Biochemist: The target is an antibiotic biosynthesis monooxygenase from Gammaproteobacteria.

Target sequence: MSYQLIVQFKVKDGKADQFVEIMQNAKSRIAEAPGCQGVEVLLSADNPNKVVLSEVWETTELHDQYAAKMRESGSMDQMATFLDGMPESEIFEIK

Starting minibinder: SEESEEERDRAQERIYRFFAERAYKSVNILLEERSDLSEDQKRRLLDAKSKFEDLFERAETEPFSALKEDFRRAYNEFRDVLEEILQ

Here is the predicted structure of the unmutated complex.
């Protein structure tokens, strides 16, 4: 049984291309994490400021472990300057 | 249902908390390591720091629905000052 996490980012006007590059780097890191089964970066065809990070995880616990590791990384979160607010997310069980 | 709404609130809280905790760490790094902050920027970072600390404490006992807007506000305050600093 696996889970799909959808994270939706509202990106500031004119910043989507740079943000997608940041997300491609994040995709590479996430793909190496224990329990990650796939990652995609999606740019909305209808909304040029909507970027989605789609992650597939073996268990929610393995995702939570990765998230905790990233919170402890110590890197400054410059990603905030690209965003028009807090990202939204939903997690789904893959049947 | 009430259980279904609670599950959505928990899922939403995870992402809000993730980004808020990263923002909080960034505020602390800026206050510790930047020597070029204006007095106004220092005040705004200290204010954001205090708001995040209050939200993390309240999250122990309050439902996320009561905190969601305050998380958004604190995050946006951090973002606005960070943009000025990084220009």
């Amino acid at each position: 049984m696996s889970y799909q996490l959808i994270v939706q980012f509202k990106v500031k006007d004119g910043k989507a291309d740079q943000f997608v590059e940041i997300m491609q780097n994040a995709k590479s890191r996430i793909a190496e994490a224990p329990g990650c089964q796939g990652v995609e970066v999606l740019l909305s065809a209808d909304n040029p400021n909507k970027v989605v990070l789609s992650e597939v995880w073996e268990t929610t616990e393995l995702h939570d472990q990765y998230a905790a590791k990233m919170r402890e990384s110590g890197s400054m979160d410059q990603m905030a300057t690209f965003l028009d607010g807090m990202p939204e997310s939903e997690i789904f069980e893959i049947k | 249902s009430e259980e279904s709404e609670e599950e959505r609130d928990r899922a939403q809280e995870r992402i809000y908390r993730f980004f808020a905790e990263r923002a909080y760490k960034s505020v602390n790094i800026l206050l510790e390591e930047r020597s070029d902050l204006s007095e106004d920027q220092k005040r705004r970072l200290l204010d954001a720091k205090s708001k995040f600390e209050d939200l993390f404490e309240r999250a122990e006992t309050e439902p996320f629905s009561a905190l969601k807007e305050d998380f958004r506000r604190a995050y946006n305050e951090f973002r606005d000052v960070l943009e000025e600093i990084l220009q």

Structural biologist: All structures here are predictions, and every change in binding is computed from them rather than measured.

Biochemist: What does F18I+L30W do in the binder's first helix?

Structural biologist: Predicted affinity is lower. F18 lies against target A67, M70 and R71, whereas the shorter, branched isoleucine reaches A67 and M76. W30 gives up leucine's contact with target M76 and only grazes D77. Either mutation could be responsible.

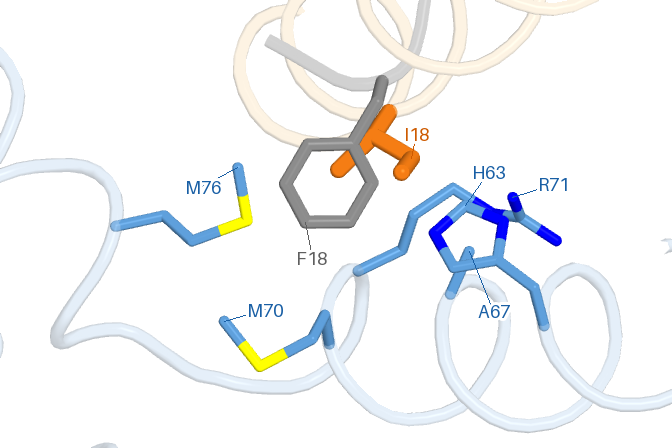
F18I near target A67, M70, R71 and M76, with the old side chain gray, the new one orange and target residues blue. Dashes in these pictures mark polar contacts in a single prediction; the discussion ignores those that don't recur across predictions.

Biochemist: And Y75W+E83N, in the third helix?

Structural biologist: Predicted affinity is about the same. W75 keeps tyrosine's contacts with target A80, G85 and M86 and adds L83, while N83 turns a salt bridge to target K12 into a hydrogen bond. The starting design remains the parent.

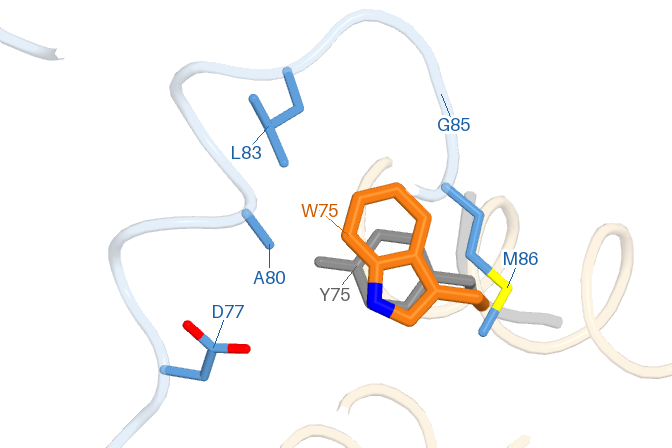
Y75W beside target A80, L83, G85 and M86.

Biochemist: How about K25Y+S26L?

Structural biologist: It is expected to reduce affinity sharply, and no reliable bound arrangement emerges. In the parent, K25 rests on target R71, and S26 touches M76 and hydrogen-bonds to the D77 backbone. Leucine's side chain cannot make that bond, though the two mutations' effects are inseparable.

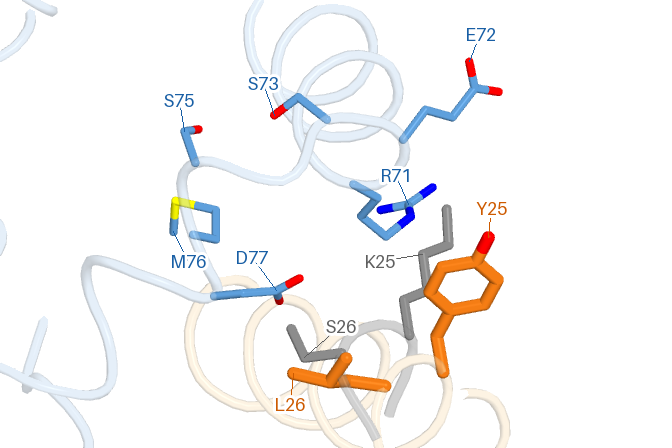
K25Y+S26L with target R71, M76 and D77.

Biochemist: What about R8Q?

Structural biologist: Predicted affinity is higher. R8, early in the first helix, has no lasting target contact. Glutamine settles against target E90 and I91 and hydrogen-bonds to the I91 backbone. Its shorter, neutral side chain probably suits the exposed backbone of that strand. This candidate becomes the parent.

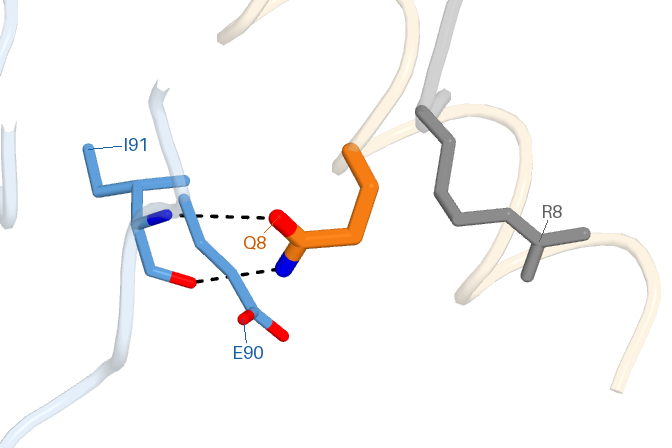
R8Q beside target E90 and I91.

Biochemist: What happens with A11K+K25R?

Structural biologist: The pair is expected to reduce affinity. K11 still touches target I91 but lacks alanine's backbone hydrogen bond to S89, and binder I15 loses target V7. R25 keeps lysine's contacts with target R71 and G74. A long side chain at 11 may crowd the strand.

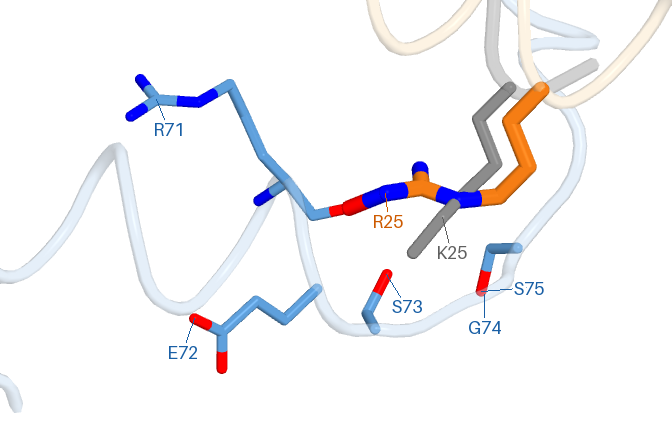
K25R near target R71 and G74.

Biochemist: And R22L+S26E?

Structural biologist: Predicted affinity is much lower, with no trustworthy placement on the target. The parent's R22 forms a salt bridge with target D77 and hydrogen-bonds to the M70 backbone. Leucine can do neither, and glutamate at 26 could put a negative charge near D77. Both are plausible causes.

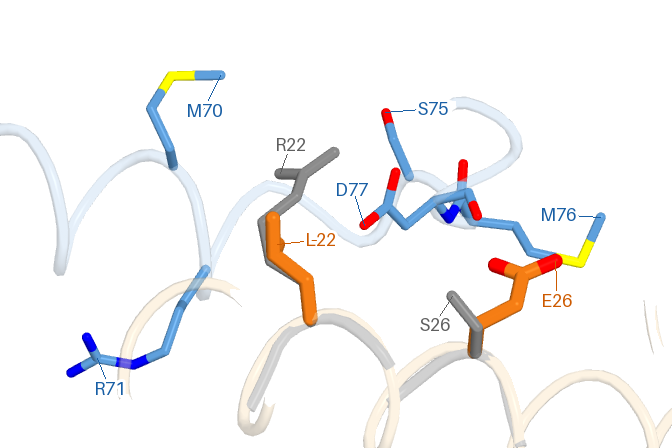
R22L+S26E overlaid on the parent's pose, with target M70, M76 and D77.

Biochemist: What does F18M do?

Structural biologist: It is expected to reduce affinity greatly. Methionine keeps phenylalanine's contacts with target A67 and M70 and adds M76. However, binder R22 stops lying against target D77, and binder K25 loses target R71 and G74. The cost may come from these disturbed neighbours.

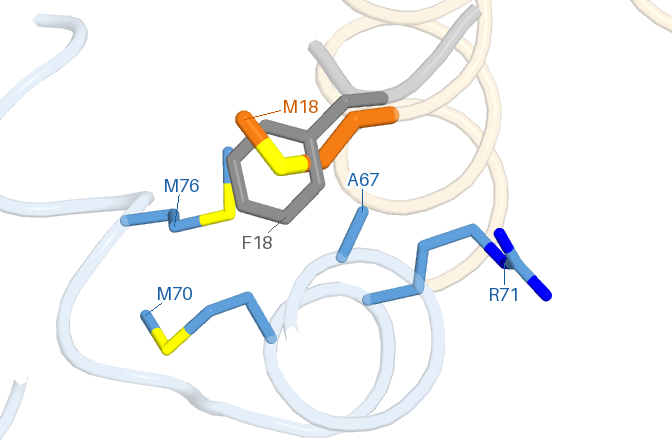
F18M among target A67, M70, R71 and M76.

Biochemist: And K25R by itself?

Structural biologist: Predicted affinity hardly moves, so the parent stays. Arginine keeps the hydrogen bond to the target's R71 backbone and the G74 contact, and also reaches E72. Since it is harmless alone, A11K is the likelier culprit in the earlier pair.

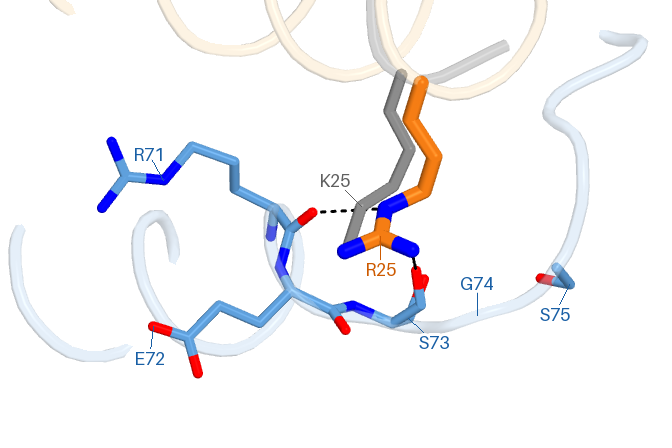
K25R beside target R71, E72 and G74.

Biochemist: How does E7L+R72Q fare?

Structural biologist: There is no real change in predicted affinity. L7 rests on target I91, which glutamate only brushes. In the third helix, Q72 trades a salt bridge with target E88 for contact with G85 and M86, including a backbone hydrogen bond. Gains and losses may cancel.

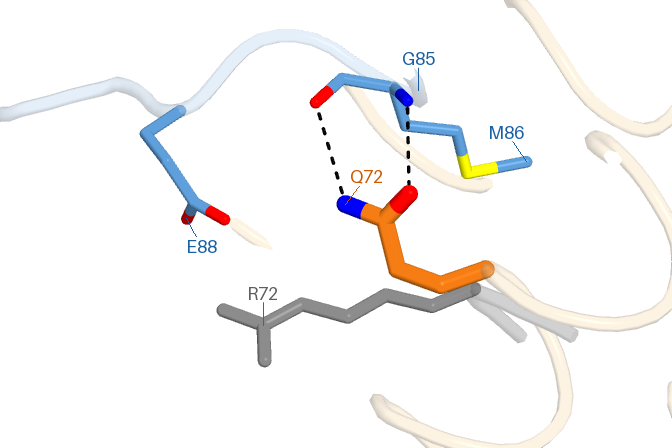
R72Q near target G85, M86 and E88.

Biochemist: What about R22M?

Structural biologist: Predicted affinity is far lower, and the binder has no dependable docked position. Methionine cannot supply arginine's salt bridge to target D77 or its hydrogen bond to the M70 backbone, which this parent appears to rely on.

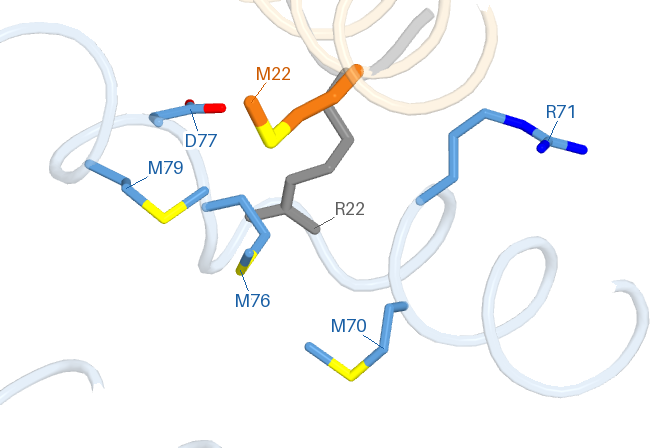
R22M with target M70, M76, D77 and M79.

Biochemist: And R22M+L82S?

Structural biologist: Together they are expected to enhance affinity. M22 lies against target M76, D77 and M79, a largely hydrophobic patch, while binder K25 takes over the salt bridge to D77. In the third helix, S82 gives up leucine's contact with target T81 and just skims K12. L82S evidently makes M22 workable, although serine's own contacts don't explain how. Both pass into the new parent.

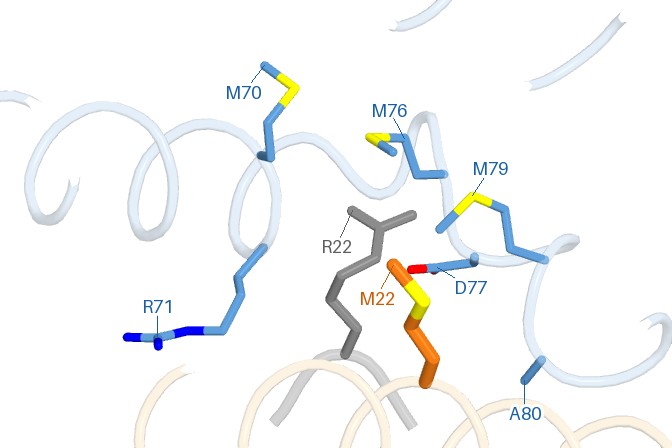
R22M beside target M76, D77 and M79.

Biochemist: What does F19G do?

Structural biologist: It is expected to reduce affinity substantially. F19 sits in a hydrophobic pocket of target F9, M79, L83 and P87, whereas glycine makes only glancing contact with M86 and P87. Removing the ring probably leaves the pocket empty, and glycine also tends to destabilize helices.

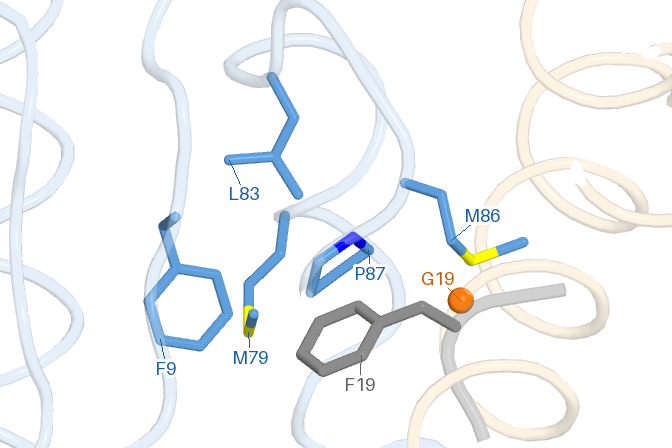
F19G among target F9, M79, L83 and P87.

Biochemist: How about F18M+K25R?

Structural biologist: Predicted affinity is higher, and this becomes the parent. M18 touches target A67 and M70, where phenylalanine touches M70 and R71. R25 preserves lysine's salt bridge to target D77 and hydrogen bond to the R71 backbone. Elsewhere, binder R14 gains target H63 but loses its salt bridge to D64. Neither mutation helps alone in the earlier parent, so the gain may depend on their pairing or on M22 and S82.

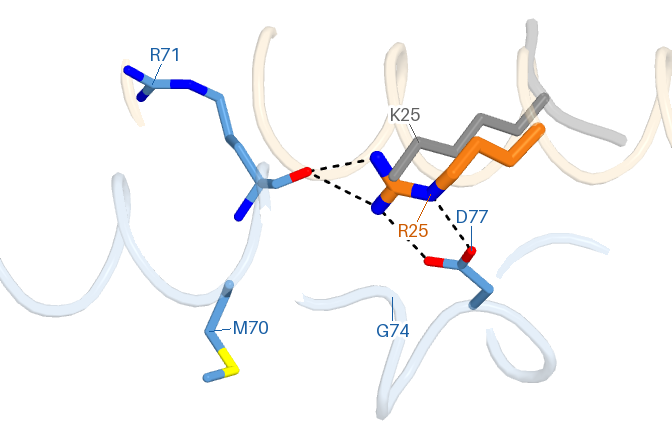
K25R near target R71 and D77.

Biochemist: And I15F+E21P?

Structural biologist: Predicted affinity is much lower. F15 extends isoleucine's contact with target V7 to F9, P87 and S89, and P21 still touches target R71, but binder Q8 loses its hold on target I91. The larger ring may displace the helix, or proline may kink it.

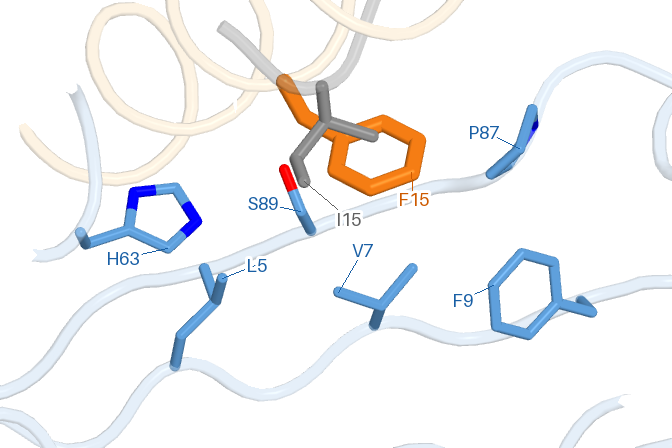
I15F among target V7, F9, P87 and S89.

Biochemist: What happens with R17K+S26N?

Structural biologist: Predicted affinity is essentially unchanged, so neither is kept. K17, like arginine, leaves a positive charge near target R71. N26 hydrogen-bonds to the target's D77 backbone, where serine now makes little contact, but binder Q8 and Y75 lose some packing, perhaps offsetting that.

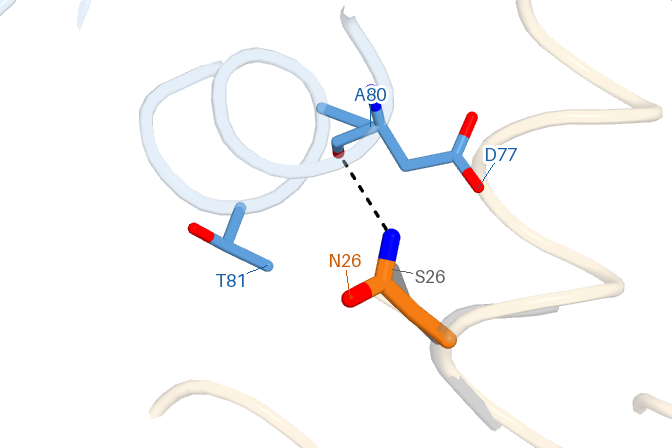
S26N beside target D77, A80 and T81.

Biochemist: And Y16I+R72K?

Structural biologist: These are expected to reduce affinity. I16 retains target M86 but loses tyrosine's packing and hydrogen bond with E88. K72 keeps arginine's salt bridge to target E88 and adds M86. The missing tyrosine is the likelier cause, though no candidate isolates it.

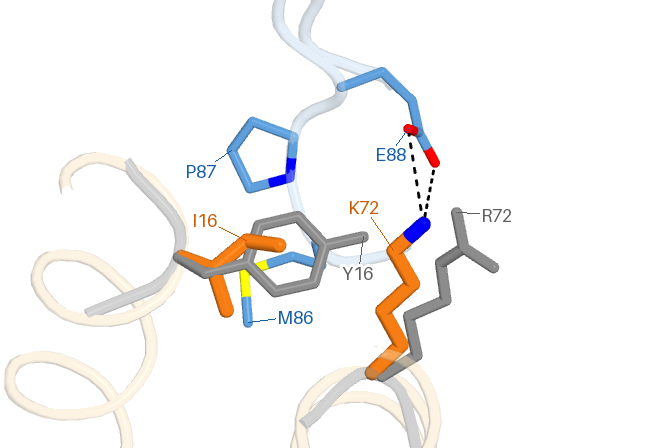
Y16I+R72K with target M86, P87 and E88.

Biochemist: What does Y75I+F78T do?

Structural biologist: Predicted affinity is far lower, and no convincing complex emerges. The parent's Y75 covers target A80, G85 and M86 and hydrogen-bonds to the A80 backbone, while F78 rests on target A80 and T81. Smaller, branched side chains probably cannot cover that surface, and may weaken the third helix.

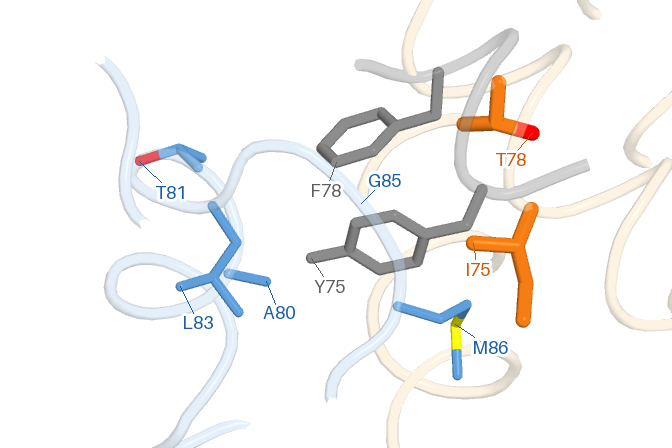
Y75I+F78T near target A80, T81, G85 and M86.

Biochemist: How about R14H+R79M?

Structural biologist: The pair is expected to reduce affinity markedly. H14 stays on target D64 and A67, hydrogen-bonding to D64, but loses H63. Methionine at binder position 79 touches target D84 and G85 without arginine's salt bridge and backbone hydrogen bond to D84. Binder F19 also loses target F9. Either substitution could drive the decline.

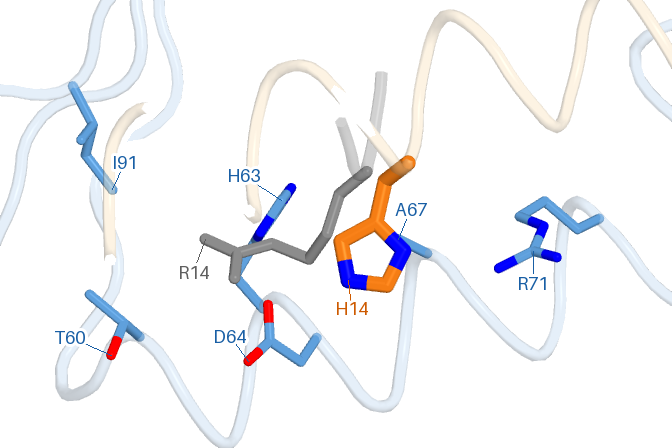
R14H beside target H63, D64 and A67.

Biochemist: Which design is best overall?

Structural biologist: The one carrying R8Q+F18M+R22M+K25R+L82S. Its predicted affinity is far higher than the starting design's, and its interface is modelled with confidence.

Its sequence is: SEESEEEQDRAQERIYRMFAEMAYRSVNILLEERSDLSEDQKRRLLDAKSKFEDLFERAETEPFSALKEDFRRAYNEFRDVSEEILQ

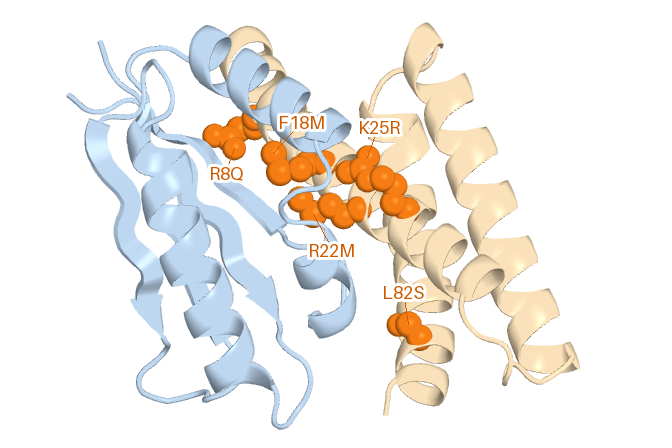
The final complex, with the target pale blue, the binder pale orange and side chains that differ from the start as orange spheres.

Biochemist: So what does this target want from a binder?

Structural biologist: The predictions favor a hydrophobic centre on the first helix, with F19 in the pocket around target F9 and M79, flanked by I15, M18 and M22. The methionines are conditional: M22 is favored alongside S82, and M18 with R25 in that background.

Around this centre, they favor glutamine at binder position 8 for the target's I91 backbone, a small residue at 11, tyrosine at 16 for target E88, and a positive side chain for target D77, here R25. On the third helix, aromatics at 75 and 78 cover the region around target A80. Binder R14 and R79, facing target H63 and D84 respectively, also look worth keeping.

The predictions argue against emptying the F19 pocket, shrinking both third-helix aromatics, or removing the partner of target D77 without a replacement. Proline within the first helix, and leucine or glutamate at binder position 26, are suspect too, though each appears only alongside another mutation.